# Mutational analysis of a minibinder against a Flavobacterium glycosyltransferase

The target is a GT2 family glycosyltransferase from Flavobacterium, or possibly one domain of it.

Target sequence: MLKYSIIICSYNRFELLVETIDSVLSVLQNRQDSEILIIDNKSTDLTSSLKTKYSFDKTVKYFLETKQGLSHARNRGMEEASGEILVYLDDDVELKSDYFEVLDSILIDDSISAVGGKVLPFNVSIPSWLPEKYFYLVSVFSPSEQPQIVKYLMGANFIVRKSIAEKIGGFDVRLGRNGNKLAGGEEIDFLNRIHSINSIVFYSPKLIVYHKINDKLNINYVLTYSKELGKSERIIDTTISTGKVRTKKMKSVLAVVLHFFLIKVLKNEKKKVHLKIMNEYGKGYLE

Starting binder sequence: MKLKIVIEDGVIEVYDEDDKLLHRMKENGKVLEDPDDSEEVKLIKGLLKIAVPILSKLAKEKGKPFRDRFDSDELVSAEKLAEKMIPLIEYV

Computed backbone of the complex, before any changes:
């Protein structure tokens, strides 16, 4: 019986995916209790060649998920997993060498239902124009140097017990990246459902992945993703969790209004970016 | 230009650096006095006319006064005023 199923979902990022698989294999080197599930979300690049690239290594399994969308791919990984614990990694990470030793030590505690850790930049610096509160928009996550119970984890480094994931259901397919757009909200929704059954979500600063985020370090990416997150929150509030839609609409209108009147008045680059992000998020929520 | 924003008893007053009244309005957006017609001040007045009623309504629903975060005891630049208004979205 396997302990870990490492699930790596990918769409048209063959070279990064191979680097990620190789990093995981190098860190798993002497373990006999794990599998790697490659979930190809209908790529048009060389990703399908991975069907045979690792055919001599029974640890690595390839699956084609034809329903486009990150949540579809993640759910396919959950369905195909034979391990007791699901380890979701993005297709563009490098693991710290002690990753599974750290993970083992955390999950001795059976009360922990989900766990995550740091997601740090791989060989790049975050531009000075981006306020630290928005590092999550470029997939950087380091909320604390202390282990603690948390409400949120980043999907690039996200572990859950298979039994808990099955109990709450999979990822909502209306949320998350879909070939064209809509890249967010799926972890928040999933974690909210874990919280609703009073299960523990744990963060460890020792559980580290390095994320290859160079393509995200530009204002256009940040603003586009902000708008998509606004849309995702609206979906959660209206159709999944039935949140406080009226209040958030009013806040969204206010963000757009403040941007309209104040963007030219601000001189500080970080504060300008903050207002632009609020504006895009608000526009997304109001769609 | 430097402005002073005074909020008292549901009335918002905007003054210039010489204590000249530029604008007076209620929290619901009703204009009480509007003596200045300069283009420079029009932007701030338009912002207040739209944003203040929204902020006031949200603050009432949460039971939180917003004037402590918005009211200025001293003259502030338009940039500084903008910097005070933006966090109010998170406050309410």
């Amino acid at each position: 019986m396997l302990k870990y199923s490492i699930i790596i979902c990918s769409y048209n990022r063959f070279e990064l995916l191979v680097e990620t698989i190789d990093s995981v294999l190098s860190v798993l080197q002497n373990r006999q209790d794990s599998e790697i599930l490659i979930i190809d979300n209908k790529s048009t690049d060389l990703t399908s060649s991975l069907k045979t690239k690792y055919s001599f290594d029974k640890t690595v399994k390839y699956f084609l998920e034809t329903k486009q969308g990150l949540s579809h791919a993640r759910n396919r990984g959950m369905e195909e997993a034979s391990g007791e614990i699901l380890v979701y990694l993005d297709d563009d990470v490098e693991l710290k060498s002690d990753y599974f030793e750290v993970l083992d030590s955390i999950l001795i505690d059976d009360s922990i239902s989900a766990v995550g850790g740091k997601v740090l930049p791989f060989n790049v610096s975050i531009p000075s124009w981006l306020p630290e509160k928005y590092f999550y928009l470029v997939s950087v996550f380091s909320p604390s140097e202390q282990p603690q119970i948390v409400k949120y984890l980043m999907g690039a480094n996200f572990i859950v017990r298979k039994s808990i994931a099955e109990k709450i259901g999979g990822f909502d397919v209306r949320l998350g990246r879909n070939g064209n757009k809509l890249a967010g909200g799926e972890e928040i929704d999933f974690l909210n459902r874990i919280h609703s059954i009073n299960s523990i979500v744990f963060y460890s600063p020792k559980l580290i992945v390095y994320h290859k985020i160079n393509d995200k370090l530009n204002i256009n990416y940040v603003l586009t993703y902000s708008k998509e997150l606004g849309k995702s929150e609206r979906i959660i509030d209206t159709t999944i969790s039935t949140g406080k839609v009226r209040t958030k609409k009013m806040k969204s209108v206010l963000a757009v209004v403040l941007h309209f009147f104040l963007i030219k008045v601000l001189k500080n680059e970080k504060k300008k970016v903050h207002l632009k992000i609020m504006n895009e998020y608000g526009k997304g929520y109001l769609e | 230009m430097k402005l002073k924003i005074v909020i008292e008893d549901g009335v918002i007053e905007v003054y210039d650096e010489d204590d000249k009244l530029l604008h007076r309005m209620k929290e619901n957006g009703k204009v009480l006095e509007d003596p200045d017609d300069s283009e420079e001040v029009k932007l701030i007045k338009g912002l207040l006319k739209i944003a203040v009623p929204i902020l006031s309504k949200l603050a009432k629903e949460k039971g939180k006064p917003f004037r402590d975060r918005f009211d200025s005891d001293e003259l502030v630049s338009a940039e500084k005023l903008a910097e005070k208004m933006i966090p109010l979205i998170e406050y309410v």

All structures and effects on binding are computed estimates, presumably reasonable but not measured.

## 1. L55M and E61Q

In helix 1 of the starting binder, our initial template, L55 rests against target L254 and E61 forms a salt bridge with target R246. The L55M/E61Q variant is likely to bind far less avidly than the template.

M55 still meets L254, but neutral Q61 loses the salt bridge and only grazes target T247 and M250. Among other shifts, binder I86 leaves target L275 and M278. Either the missing charge or the more flexible methionine could be responsible.

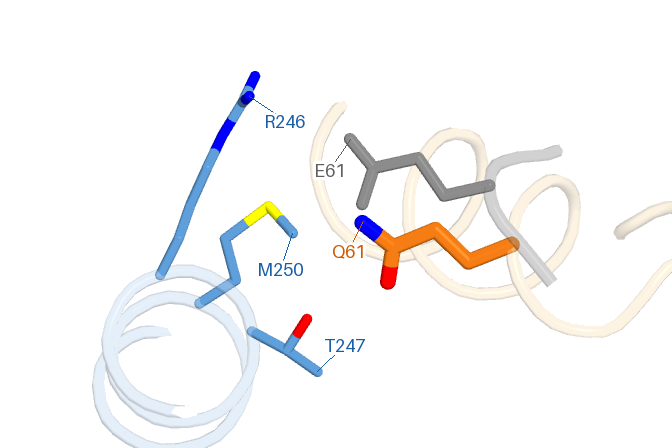
E61Q near target R246, T247 and M250, with the old side chain gray, the new one orange and target residues blue. The close-ups each come from a single predicted structure, whose polar contacts are dashed; the text goes by what most predictions agree on, which may be fewer bonds.

## 2. L43F and I89Y

Binder L43, in helix 1, touches target F261, while I89, in helix 2, lies against target K251, L254, A255, L258 and M278. The L43F/I89Y variant is predicted to perform better than the template and replaces it.

Both rings keep their predecessors' partners, plausibly covering these largely nonpolar surfaces more fully, although their contributions are not separated here. Binder E90 gains a hydrogen bond to target H274, while the E61 salt bridge is among the contacts lost.

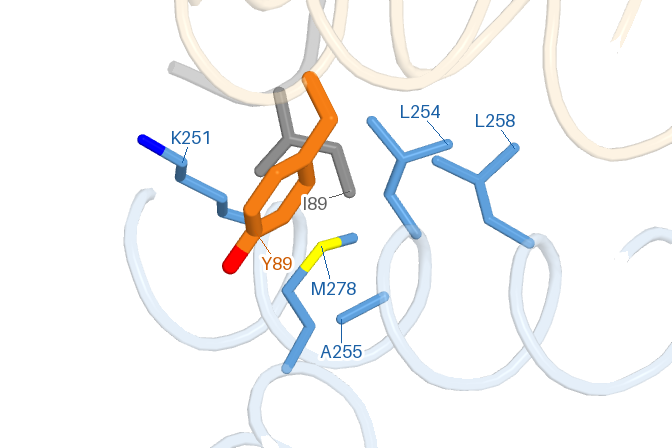
I89Y with target K251, L254, A255, L258 and M278.

## 3. L47D and Y89W

Binder L47, in helix 1, contacts target F261, and Y89 covers the target patch around L254 and M278. If we introduce L47D and Y89W, we expect much looser binding.

The variant cannot be placed reliably on the target. Burying a carboxylate beside F261 would be costly, and tryptophan may be too bulky, but neither explanation can be checked.

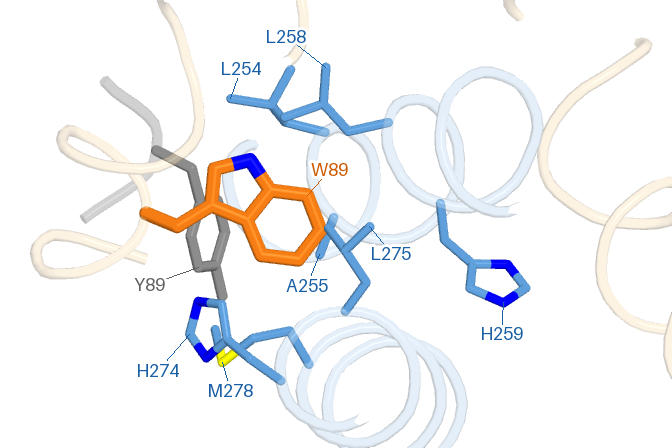
Y89W with target residues including L254, A255, L258 and M278.

## 4. A51E and L55M

In helix 1, A51 lightly brushes target L254, V257 and L258, and L55 leans on L254. For A51E with L55M, the model expects binding to fall sharply.

No dependable arrangement emerges. A long, charged glutamate probably fits poorly in the nonpolar space around alanine, although L55M, shared with variant 1, may also contribute.

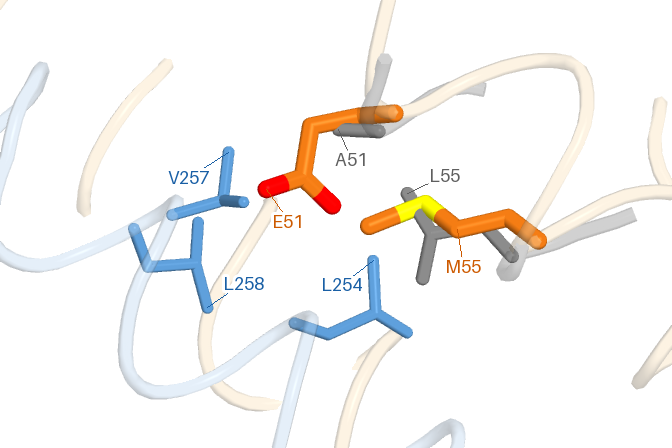
A51E and L55M with target L254, V257 and L258.

## 5. L47V and A78R

Binder L47 touches target F261, and A78, in helix 2, touches target V265. The modelled interaction of the L47V/A78R variant keeps roughly the strength of the template, which is retained.

V47 contacts target F261 and L262, whereas R78 only skims V265. Position 47 appears to accept a smaller side chain that remains hydrophobic.

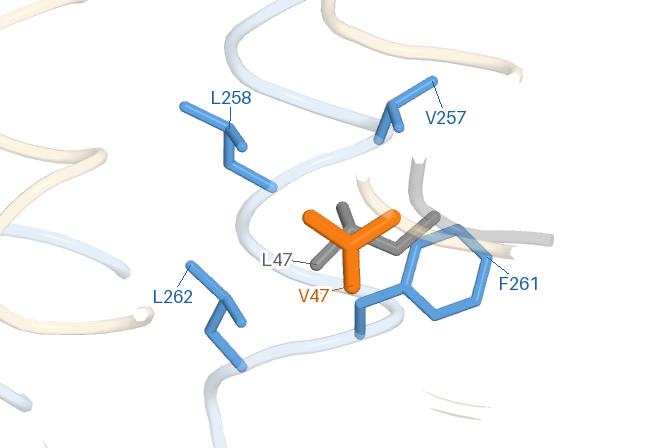
L47V with target V257, L258, F261 and L262.

## 6. L58F and Y89F

Binder L58, in helix 1, lies against target M250 and K251, next to the patch covered by Y89. The L58F/Y89F change is predicted to hurt binding severely.

The binder's placement becomes uncertain. A rigid ring at position 58 may crowd the target helix, or the tyrosine hydroxyl may matter; the paired mutations leave this open.

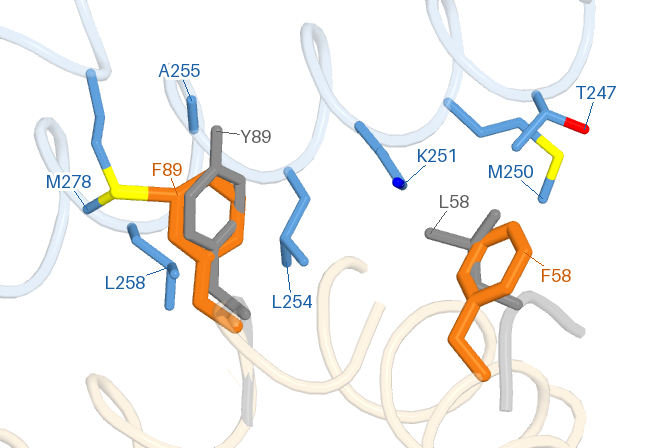
Y89F and L58F with target residues including M250, K251, L254 and M278.

## 7. D68V and Y89I

Binder D68 sits in a loop without lasting target contact, while Y89 spans target K251, L254, A255, L258 and M278. The D68V/Y89I variant is likely to bind much less avidly than the template.

I89 keeps the hydrophobic partners but loses K251, which now lies close to the like-charged binder K62. The shorter reach of isoleucine is a plausible cause, though an effect of the loop mutation is not excluded.

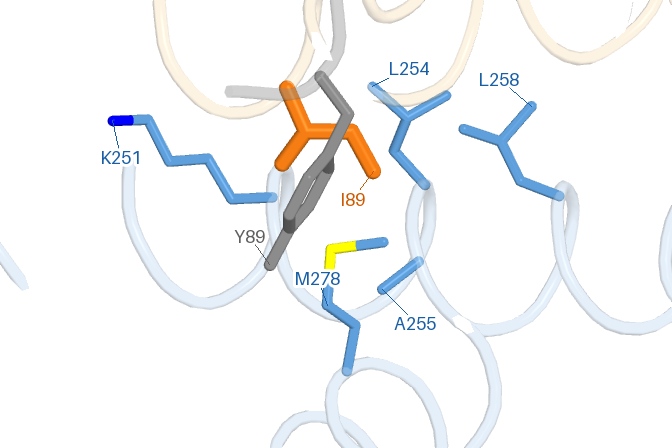
Y89I with target K251, L254, A255, L258 and M278.

## 8. F43L and E90Q

Binder F43 rests on target F261. E90, in helix 2, forms a salt bridge with target K133 and a hydrogen bond with target H274. In the prediction, the F43L/E90Q variant performs far worse than the template.

L43 still reaches F261, but Q90 makes only glancing contact with target K133, K251 and H274. The lost polar bonds probably matter, perhaps together with the smaller surface of leucine.

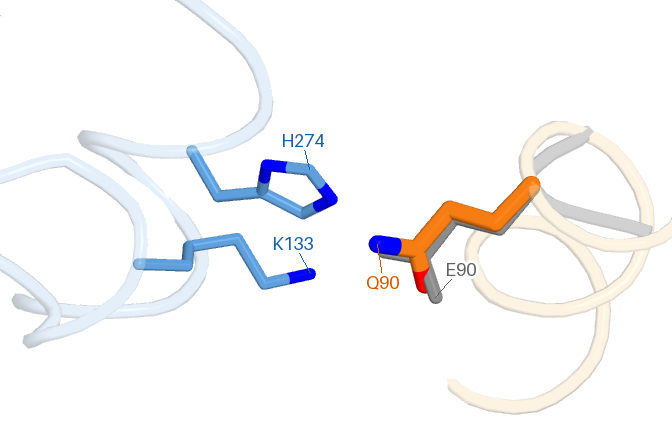
E90Q with target K133 and H274.

## 9. I5V and I50S

Binder I5, in strand 1, has no stable target partner, while I50, in helix 1, touches target V257 and F261. If we introduce I5V and I50S, we expect tighter binding, and this variant becomes the template.

S50 keeps only F261, and V5 makes no steady contact. Binder L47 regains target L262, and helix 2 exchanges some contacts, bringing E79 onto target V265 and E83 onto target L266. A smaller residue at position 50 may let the helices settle differently, but neither mutation can be credited alone.

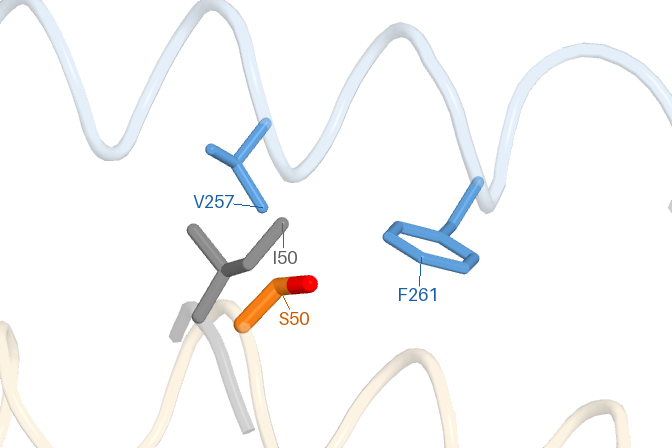
I50S with target V257 and F261.

## 10. P65K and E90D

Binder P65 lies in a loop with no regular target contact, and E90 bonds with target K133 and H274. For P65K with E90D, the model expects binding to hold, and the template stays.

The shorter D90 keeps the salt bridge but not the hydrogen bond to H274. Together with variant 8, this suggests that negative charge is the more important feature here.

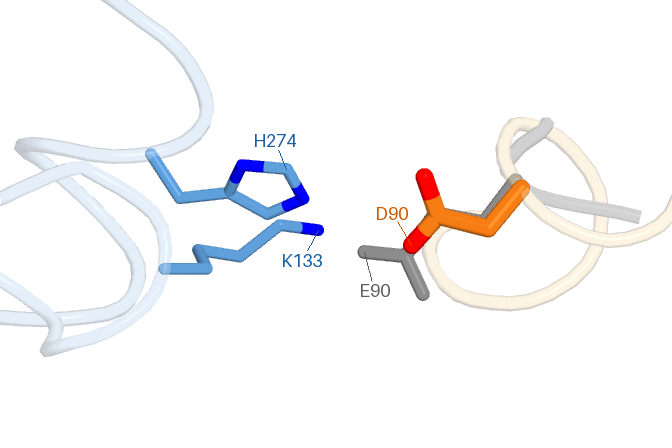
E90D with target K133 and H274.

## 11. I44V and D71S

Neither I44, in binder helix 1, nor D71, in a loop, consistently touches the target. The computed interaction of the I44V/D71S variant about matches that of the template, which is kept.

The new residues likewise make no steady contact, which probably explains the tolerance.

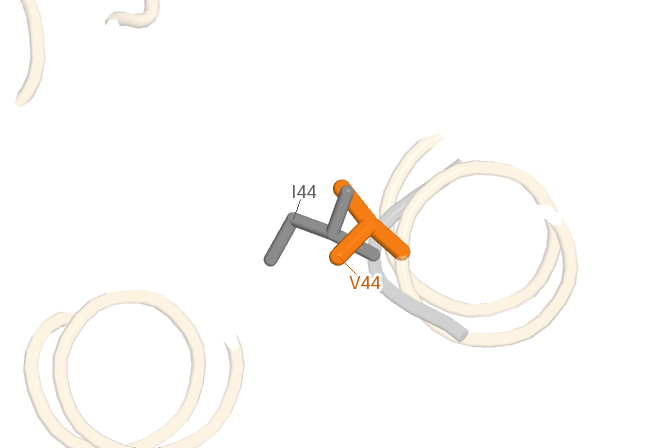
I44V, with no target residue close enough to draw.

## 12. S50I and Y89I

Binder S50 touches target F261, and Y89 both covers its patch and makes a backbone hydrogen bond with target K251. The S50I/Y89I change is expected to hurt binding greatly.

I50 recovers target V257, but I89 loses both the bond and the packing with K251. Binder L47 leaves target L262, and binder K57 approaches the like-charged target R246. The parallel with variant 7 implicates the loss of tyrosine, although S50I may add to it.

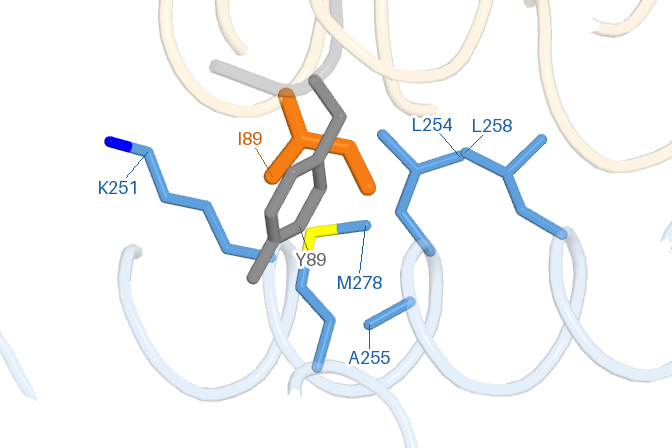
Y89I with target K251, L254, A255, L258 and M278.

## 13. E27D and P87D

Binder E27, in a loop, and P87, in helix 2, lack persistent target contacts. The E27D/P87D variant is likely to bind about as well as the template and is not carried forward.

Neither aspartate engages the target. Binder E79 moves from target V265 to K267, and E83 shifts its packing from target L266 to K271, apparently an even exchange.

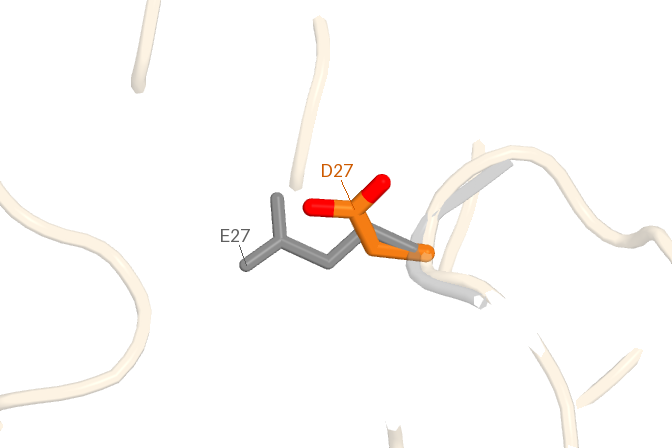
E27D, with no target residue near enough to show.

## 14. V6I and F70Q

Binder V6, in strand 1, and F70, in a loop, have no steady partners on the target. The V6I/F70Q variant is predicted to perform far worse than the template.

Neither new residue engages the target, yet the binder shifts: F43 loses target F261 and V265, and S50 also loses F261. The effect seems indirect, perhaps through disturbed internal packing that supports helix 1.

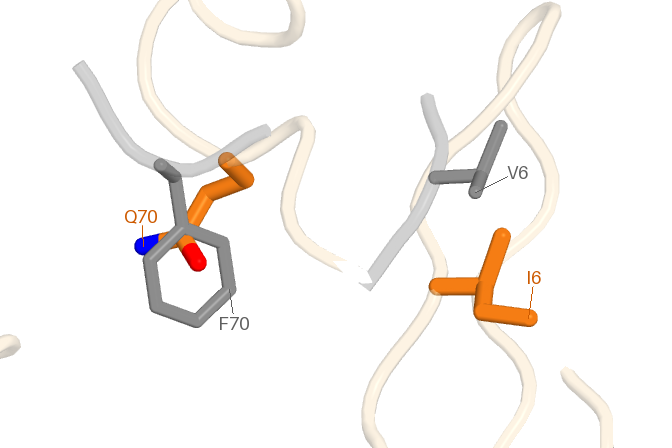
V6I and F70Q, with no target residue close enough to draw.

## 15. Y89L and V92L

Binder Y89 occupies the patch formed by target K251, L254, A255, L258 and M278, while the terminal V92 just grazes K251. If we introduce Y89L and V92L, we expect far looser binding.

The binder docks differently, with L92 taking over the patch and L89 making a backbone hydrogen bond with target H274. Filling this patch is apparently insufficient when the binder must move to do so.

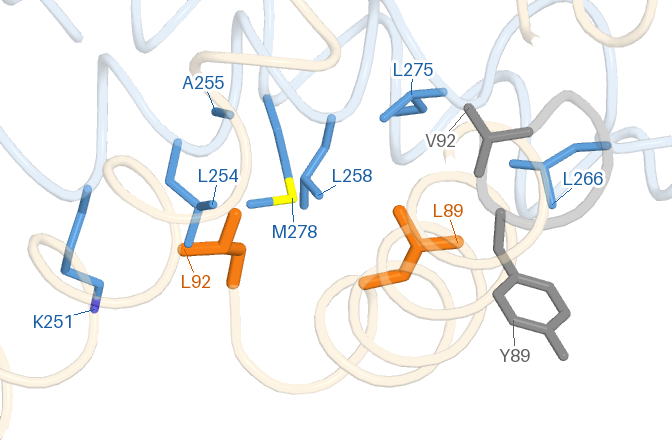
Y89L and V92L near target K251, L254, A255, L258 and M278, with the template superimposed on the variant.

## 16. A51G and E79Y

Binder A51 lightly touches target L254, V257 and L258, and E79 rests on target V265. For A51G with E79Y, the model expects binding to fall steeply.

There is no trustworthy complex whose contacts could explain this. Glycine may destabilize helix 1, or tyrosine may be too large beside V265.

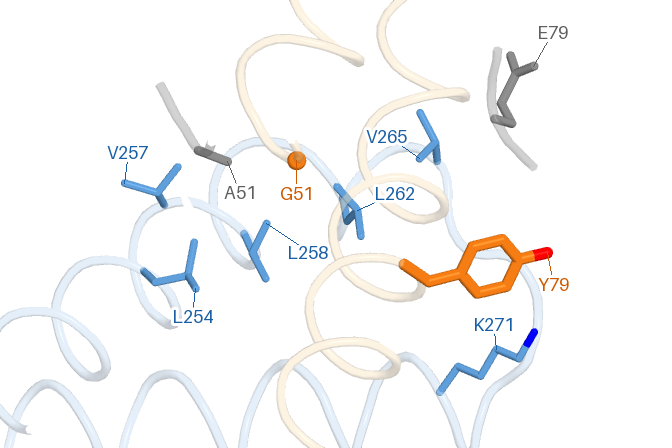
E79Y and A51G near target L254, V257, L258 and V265, with the variant superimposed on the template.

## 17. P35H and V76M

Binder P35 and V76 lie in loops without sustained target contact. The predicted interaction of the P35H/V76M variant keeps about the strength of the template, which again stays.

Neither H35 nor M76 acquires a steady partner, consistent with positions peripheral to binding.

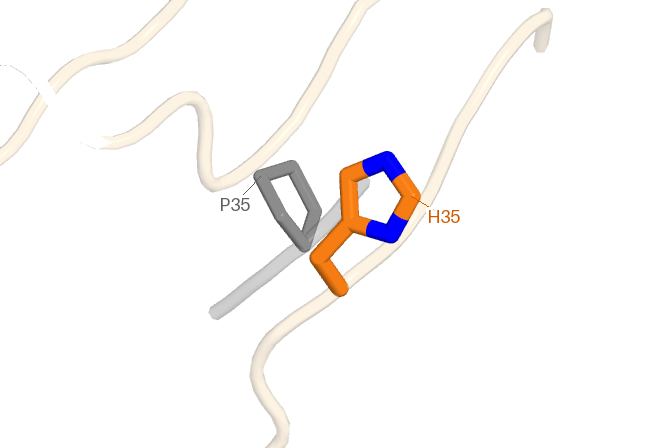
P35H, with no target residue near enough to show.

## The best design and what the target favors

The best design is variant 9, which carries I5V, L43F, I50S and I89Y. It is predicted to bind far better than the starting binder, with a confidently modelled interface.

Final binder sequence: MKLKVVIEDGVIEVYDEDDKLLHRMKENGKVLEDPDDSEEVKFIKGLLKSAVPILSKLAKEKGKPFRDRFDSDELVSAEKLAEKMIPLYEYV

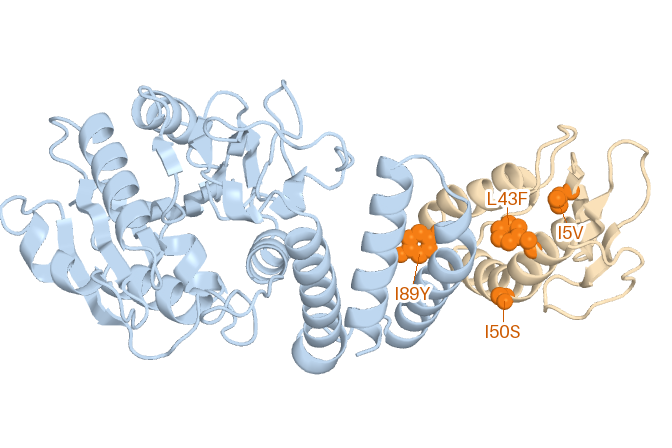
The final complex, with the target pale blue, the binder pale orange and side chains that differ from the start as orange spheres.

The predictions favor two binder helices laid across the target's largely hydrophobic helical surface. Tyrosine is preferred at position 89, against target K251, L254, A255, L258 and M278. Every variant that replaces it fares far worse, although each carries a second mutation. Around target F261, the favored combination is aromatic F43, a hydrophobic residue at 47 and small S50. Nonpolar I54, L55, L58, A82, M85 and I86 complete the binder's packing surface.

Acidic residues suit the surrounding positive charges. Binder position 90 accepts glutamate or aspartate opposite target K133, and in the final model E61 and E83 pair with target R246 and K271, respectively.

With the caveat that all mutations come in pairs, the predictions favor keeping alanine at 51 and leucine at 55 and 58. They argue against acids at 47 or 51, neutral amides at 61 or 90, and a bulky ring at 79. Several positions outside the interface tolerate change, but V6 and F70 are best left intact.